The target is O-spanin from an unclassified Autographiviridae phage.

Target sequence: MLFPTMLLTSCGIGIPGELLKDCAVPYLKDGPVVNQDIIDLAIEREFALKSCNVDKKALREFVKKHPKLREK

Starting nanobody, numbered sequentially rather than by an antibody scheme: QVQLQESGGGLVQAGGSLKLSCTASGLTSSIRTMGWFRQIARKKREFVASIRVIYGLTNYLDSVKGRFIISRDDAKNTLYLQMNSLKPEDTAVYYCAAMAYDSATLDGGYSTYWGQGTQVTVSS

A model of the two together, with the target as the first chain:
Amino acid sequence: MLFPTMLLTSCGIGIPGELLKDCAVPYLKDGPVVNQDIIDLAIEREFALKSCNVDKKALREFVKKHPKLREK
Amino acid sequence: QVQLQESGGGLVQAGGSLKLSCTASGLTSSIRTMGWFRQIARKKREFVASIRVIYGLTNYLDSVKGRFIISRDDAKNTLYLQMNSLKPEDTAVYYCAAMAYDSATLDGGYSTYWGQGTQVTVSS
């Protein structure tokens, strides 16, 4: 069986490193907090999540194109 | 630090088109994602579209898919929103947003920067 050997020789498969970075997490600034700061943070966290989820979508497409990486 | 300036808003008839621009300056190489939000009167600011700088991956609010096209000119550091088939419910102040690395932050180095907004009014 040459399958393990072929896996070793498939070294050209690189996961895009930028897609593997942690999601951005904005936080409240130090000091007094007013309600608008909390509303702004919620919007900024939505933006960060959408940016991170688009990276996960790209990773799912990458996995589909590389059958040996498929979850199932 | 990133500074953003929007332009291109105005009054347009329903079914018409507008193209918004947003020019970024400052530490623009640190920008990870740019996007557009809008604020309809008396409602919270809502996400419209975003583009991932490095790979050009896009995301859209469902109600604007197929009508709005986000794009970016890397050489000019300018974000665009082409708005077609405009409806009265698209009337809002549109804000440019950029999510960028800020090496001075403690918790992962990201900050969100906003423009001042540009008014889009769609008459019926």

All structures and effects on binding here are computed predictions, and none has been measured.

The first candidate carries R32Y, A97D and D107G, which together are predicted to weaken binding, so the starting design remains the incumbent. In CDR1, Y32 gives up arginine's hydrogen bond to the backbone of target D22 for contacts with target S51 and D55. In CDR3, D97 sets a charge against target F47, probably a poor exchange for alanine. Position 107 makes no lasting contact either way.

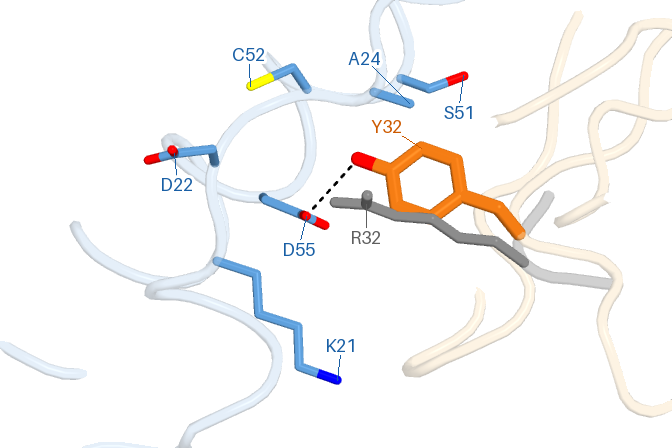
R32Y near target D22, S51 and D55, with the old side chain gray, the new one orange and target residues blue. Here and below, any dashes link polar atoms that lie close in one sampled model; the discussion ignores those that don't recur across predictions.

G35P, R52V and Y110Q leave the predicted hold on the target far looser. No reliable pose emerges, so only the old contacts offer clues. Valine cannot replace the salt bridges from R52 in CDR2 to target E18 and D55, glutamine lacks the ring that lay against target A24, and proline may distort the strand where G35 grazes target F47.

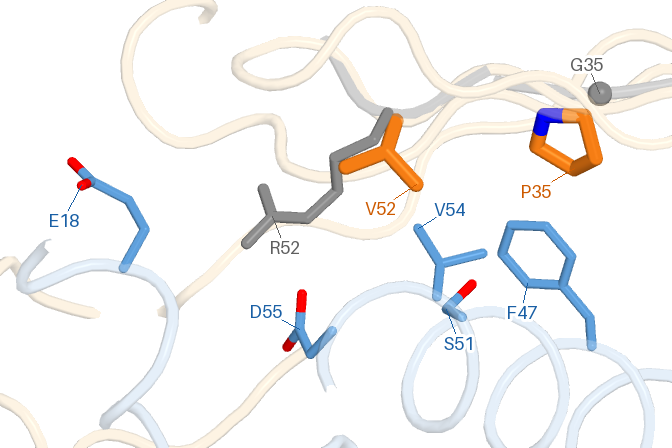
R52V and G35P with target E18, F47, S51, V54 and D55.

G35H, T58S and Y110R compare with the incumbent as far weaker in prediction, again without a dependable pose. Binder T58 only brushes target V54, so the likelier causes are a bulky ring at position 35 and a charge beside target A24.

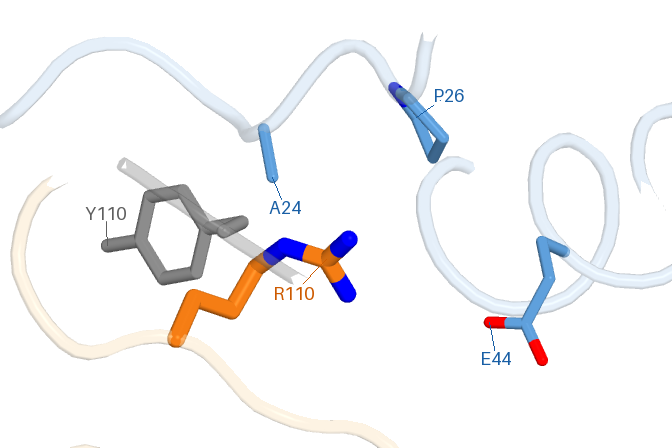
Y110R with target A24, P26 and E44.

G35M, I54R and T58L make the modelled binder far less sticky, and its placement is uncertain. Arginine might seem a good partner for target E18, which binder I54 touches, but any benefit is hidden. The recurring replacement of G35 suggests that this site has little room for a side chain.

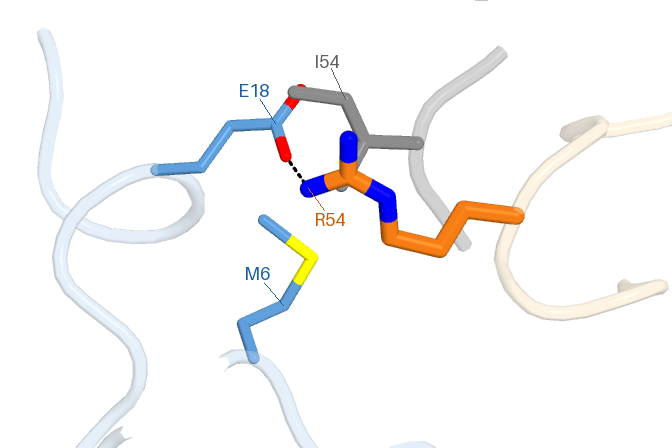
I54R with target M6 and E18.

In the computational screen, R32S, Y55G and T112V leave binding about unchanged, and the incumbent stays. S32 loses the bond to target D22, and G55 abandons target P16, E18 and L19. Meanwhile V112 in CDR3 keeps target E44 and F47 and reaches P26, while binder W114 gains a hydrogen bond to E44. Gains and losses may cancel.

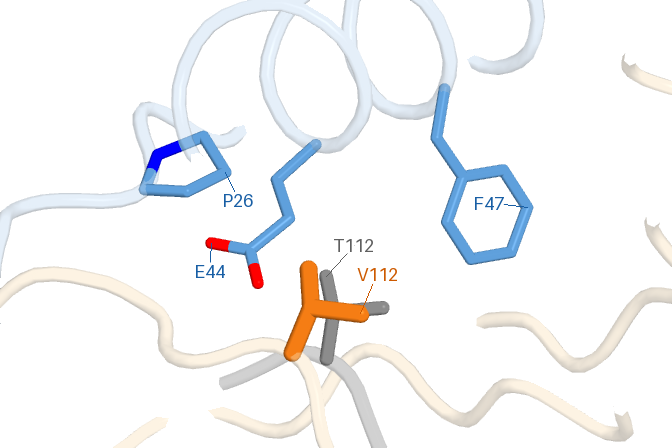
T112V with target P26, E44 and F47.

A104R leaves the expected grip much as it was and is not kept. Neither alanine nor arginine at this CDR3 position makes steady contact with the target, so the added charge has no evident partner.

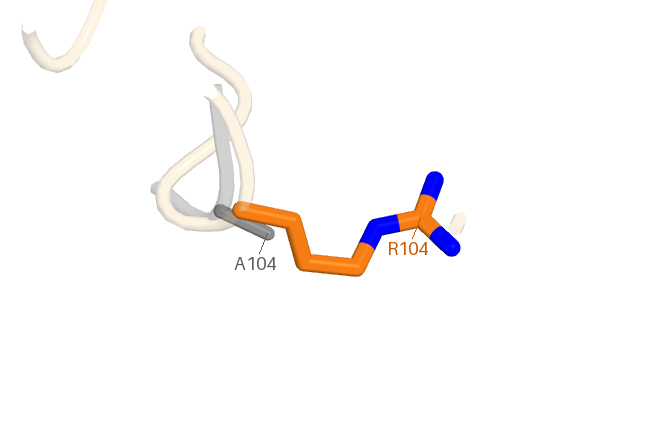
A104R, with no target residue close enough to draw.

G35F, L57F and A97V give a far weaker predicted complex, with no trustworthy pose. Each enlarges a residue already near the target: positions 35 and 97 face target F47, and 57 faces target V54 and A58. Crowding is plausible, though it cannot be pinned on one mutation.

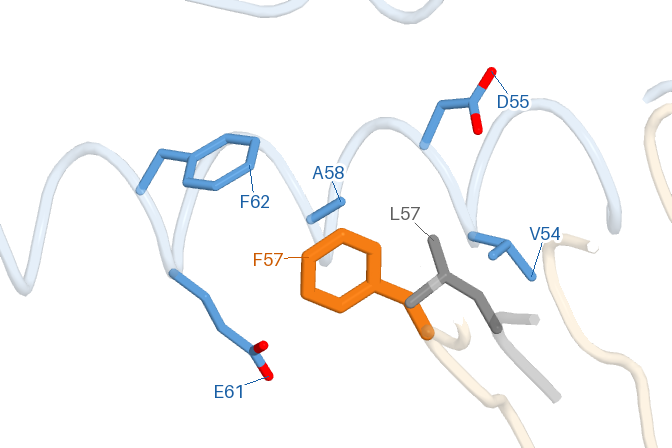
L57F with target V54, D55, A58, E61 and F62.

T112V alone makes the binder stickier in the model, and this candidate becomes the incumbent. Valine retains threonine's contacts with target E44 and F47 but replaces a hydroxyl with a methyl, which probably suits the aromatic ring better. The hydrogen bond from binder W114 to target E44 also reappears. This result suggests that R32S and Y55G together offset a real gain earlier.

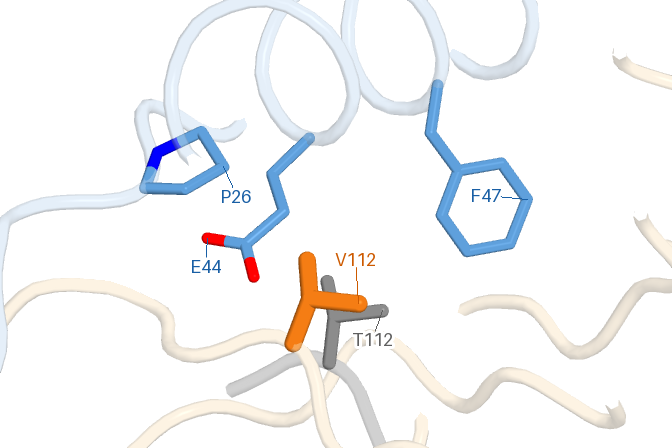
T112V on its own, with target P26, E44 and F47.

V112E is predicted to weaken binding greatly, and no convincing pose remains. Glutamate would put a negative charge beside both target E44 and the nonpolar ring of target F47. With valine ahead of threonine and glutamate far behind, the site appears to prefer a compact hydrophobic group.

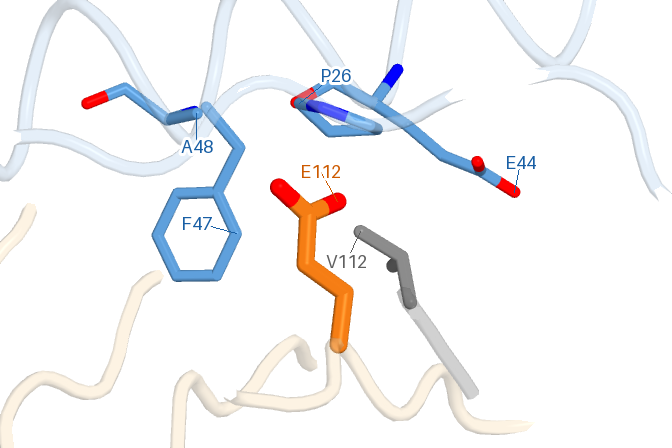
V112E with target P26, E44, F47 and A48.

T33S, A98W and M99G leave the computed hold far looser, with the pose unresolved. Glycine removes the methionine that covered target A24, F47 and A48, and serine trims another neighbor of F47. Tryptophan adds great bulk where alanine only skimmed that ring. The combination probably disrupts the fit around it.

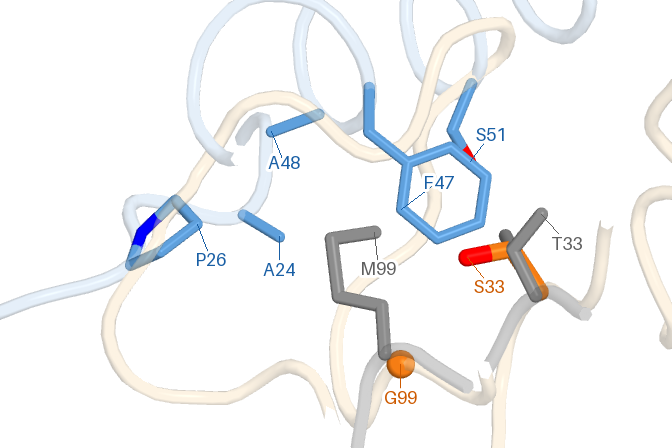
M99G and T33S, laid onto the earlier design's pose, with target A24, P26, F47, A48 and S51.

M99L, T105Y and G109R, set against the incumbent, are predicted to be stronger, and all are carried forward. L99 preserves the contacts with target A24, F47 and A48 using a less flexible hydrophobic side chain. Y105 newly reaches target D30, and R109 lies against target Y27, where glycine only brushed V25. The broader CDR3 footprint may outweigh the loss of a salt bridge between binder R32 and target D55, but no single mutation can be credited.

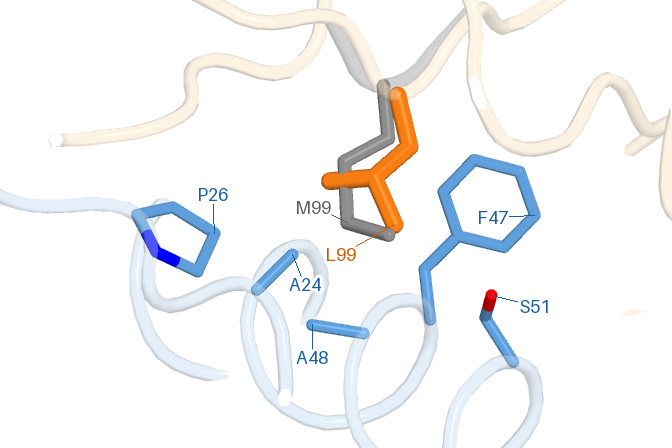
M99L with target A24, P26, F47, A48 and S51.

T33D, I54L and Y105W render the modelled binder less sticky. L54 and W105 keep their predecessors' partners, target E18 and D30. D33 still hydrogen-bonds to target S51, but has less nonpolar contact there and brings a charge next to target F47, which may be the cost. Binder R32 also trades its bond to target D22 for a salt bridge to D55.

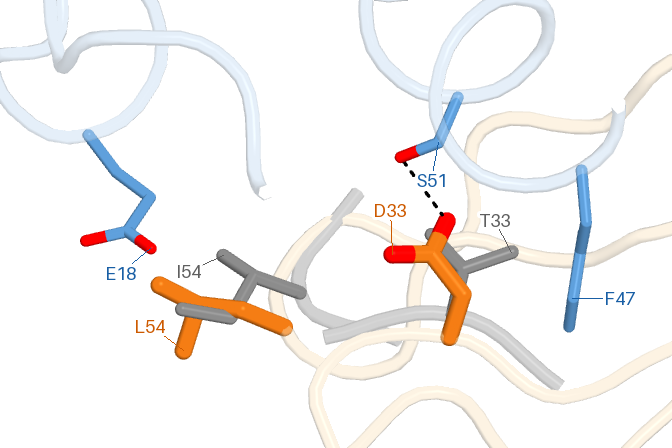
T33D and I54L with target E18, F47 and S51.

The screen predicts that G35E weakens binding greatly. Glutamate does form a salt bridge with target K50, but it also presses against target F47, and binder N59 loses its hydrogen bond to the K50 backbone. This isolated mutation shows that a new ion pair need not pay for itself. Every candidate replacing G35, whether with a charged or a nonpolar residue, has fared far worse, consistent with a need for space there.

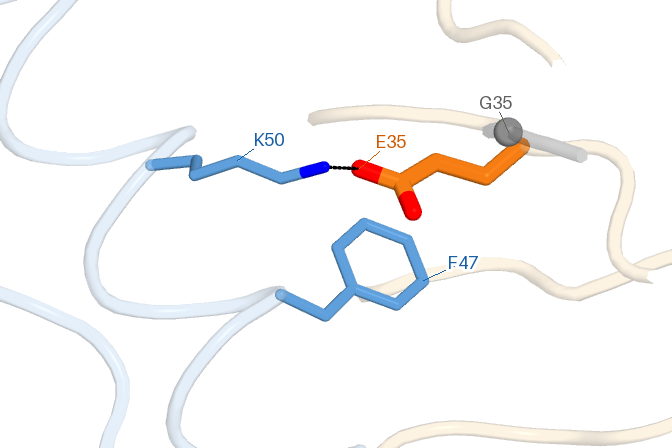
G35E with target F47 and K50.

T33S, R52S and T58D loosen the predicted grip. S33 keeps the hydrogen bond to target S51, and D58 only grazes target K57. The clearest loss is at binder position 52, where serine cannot bridge to target E18 and D55. Binder R32 picks up D55, apparently without making up the difference.

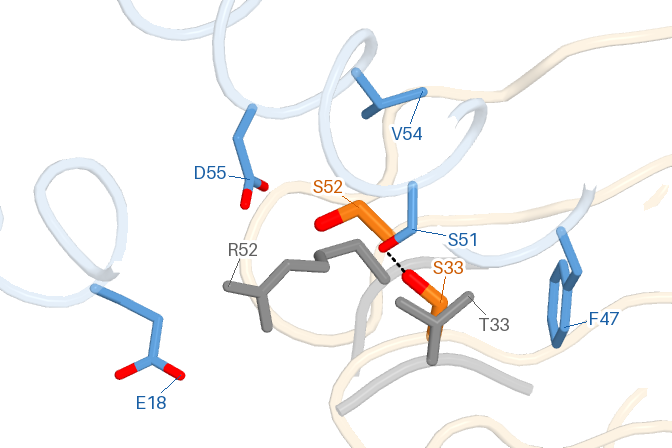
R52S and T33S with target E18, F47, S51, V54 and D55.

Y55L, Y110G and S111Y are computed to be stronger than the incumbent, and this candidate replaces it. L55 touches target E18 as well as L19. G110 gives up the ring contact with target A24, but its backbone now hydrogen-bonds to that of target Y27 as well as V25. Y111 spreads over target Y27, L28 and K29, where serine had no steady partner. Glycine's flexibility may let CDR3 settle along this target loop, although binder R32 also shifts to engage target C23, S51 and D55.

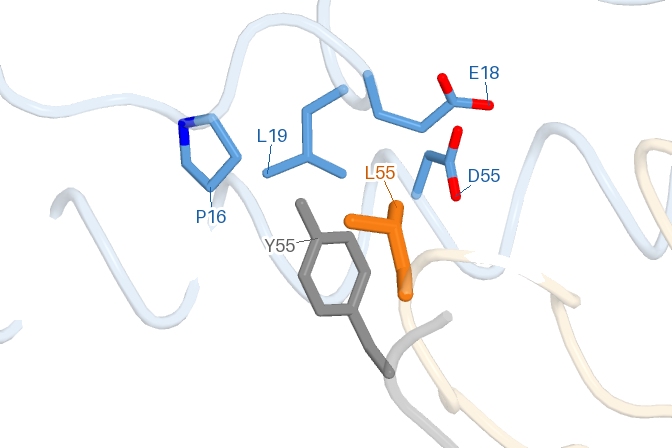
Y55L with target P16, E18, L19 and D55.

L57P makes the binder less sticky in prediction. Proline still meets target V54 but no longer reaches A58, and binder L55 loses target E18. A shorter side chain and a constrained backbone probably both impair the fit of CDR2 against this helix.

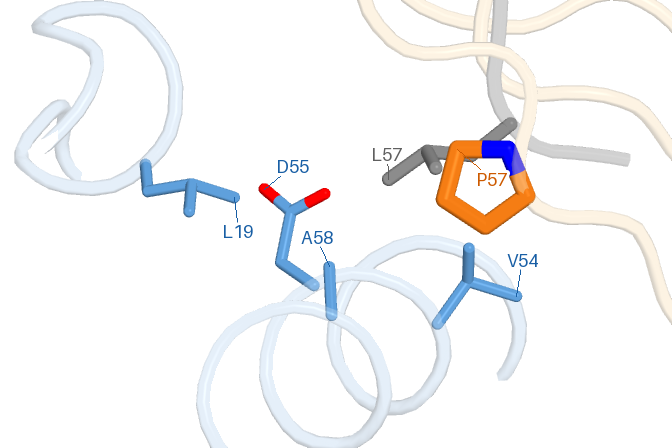
L57P with target L19, V54, D55 and A58.

R109G, G110Y and V112T, all returns to starting residues, are predicted to weaken binding. G109 hardly reaches target Y27, and Y110 regains target A24 but loses the backbone bond to V25. T112 loses target P26 and the backbone bond to K29. Together these losses suggest that the close fit of CDR3 along the loop matters more than a ring on A24.

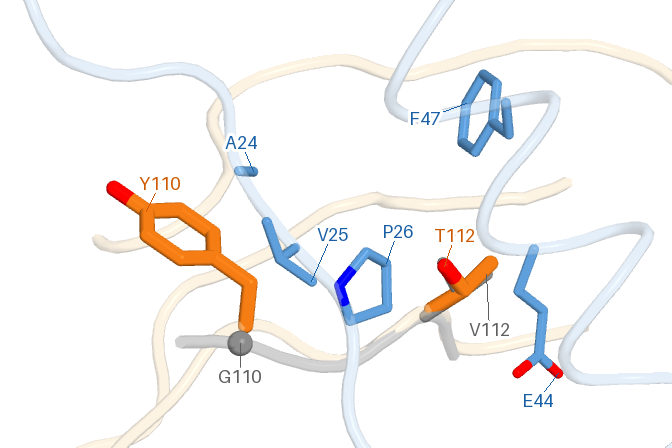
V112T and G110Y with target A24, V25, P26, E44 and F47.

R32T, T33I and L55Y leave the modelled hold looser. T32 loses arginine's contacts with target C23, S51 and D55, while I33 still touches target F47 and S51 but cannot hydrogen-bond through its side chain. Y55 adds target P16, evidently too little to compensate for what is probably a costly loss of polar bonds in CDR1.

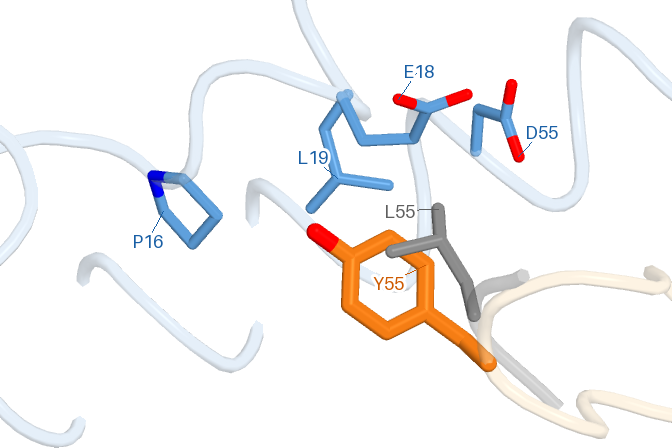
L55Y with target P16, E18, L19 and D55.

L99F, Y101F and G108L compare with the incumbent as far weaker in prediction. F99 has the same partners as leucine, and L108 keeps the backbone bond to target V25. F101 lacks the hydroxyl of tyrosine and loses both the bond to the backbone of target D22 and the contact with K21. Binder R32 also lets go of target C23, S51 and D55. These losses may contribute, though the contacts do not single out a cause for so large a drop.

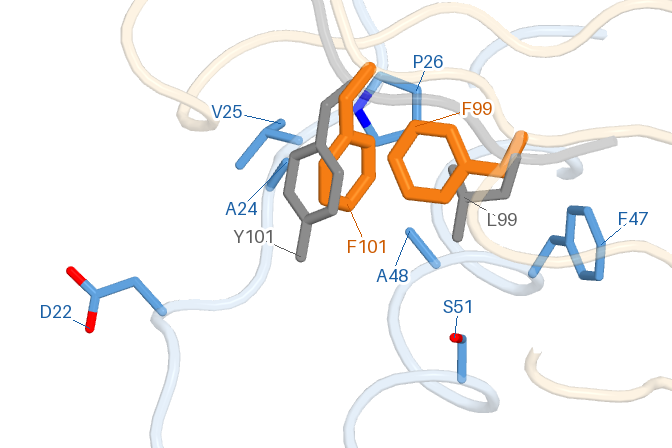
L99F and Y101F with target D22, A24, V25, P26, F47, A48 and S51.

The best design overall is therefore the incumbent carrying Y55L, M99L, T105Y, G109R, Y110G, S111Y and T112V. It is predicted to bind far better than the start, and its modelled interface is confident.

Final sequence: QVQLQESGGGLVQAGGSLKLSCTASGLTSSIRTMGWFRQIARKKREFVASIRVILGLTNYLDSVKGRFIISRDDAKNTLYLQMNSLKPEDTAVYYCAALAYDSAYLDGRGYVYWGQGTQVTVSS

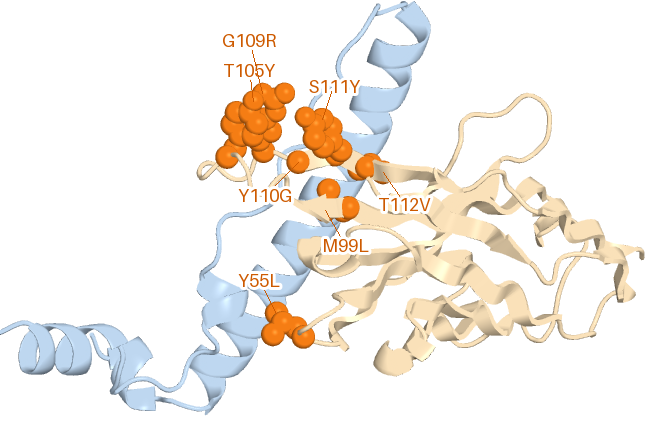
The final complex, with the target pale blue, the binder pale orange and side chains that differ from the start as orange spheres.

The predictions favor a snug, largely hydrophobic surround for target F47. Binder A97, L99, V112 and the framework residues F37 and F47 supply it, with W114 nearby on target I43 and E44. Binder T33 adds a hydroxyl for target S51, and position 35 is best left as glycine. Charges beside the target's ring fare poorly, as do candidates that add aromatic bulk there.

Toward the acidic target residues E18 and D55, the predictions favor arginine at binder position 52, supported by R32 on D55 and flanked by the aliphatic I54, L55 and L57. Proline at 57 is best avoided. Along the target loop from K21 to K29, they favor Y101 with its hydroxyl, backbone pairing through G108 and G110, and the broad side chains of R109 and Y111. The evidence is firmest for G35, L57 and V112, where single mutations isolate the effect; the other preferences are inferred from contacts and combined changes.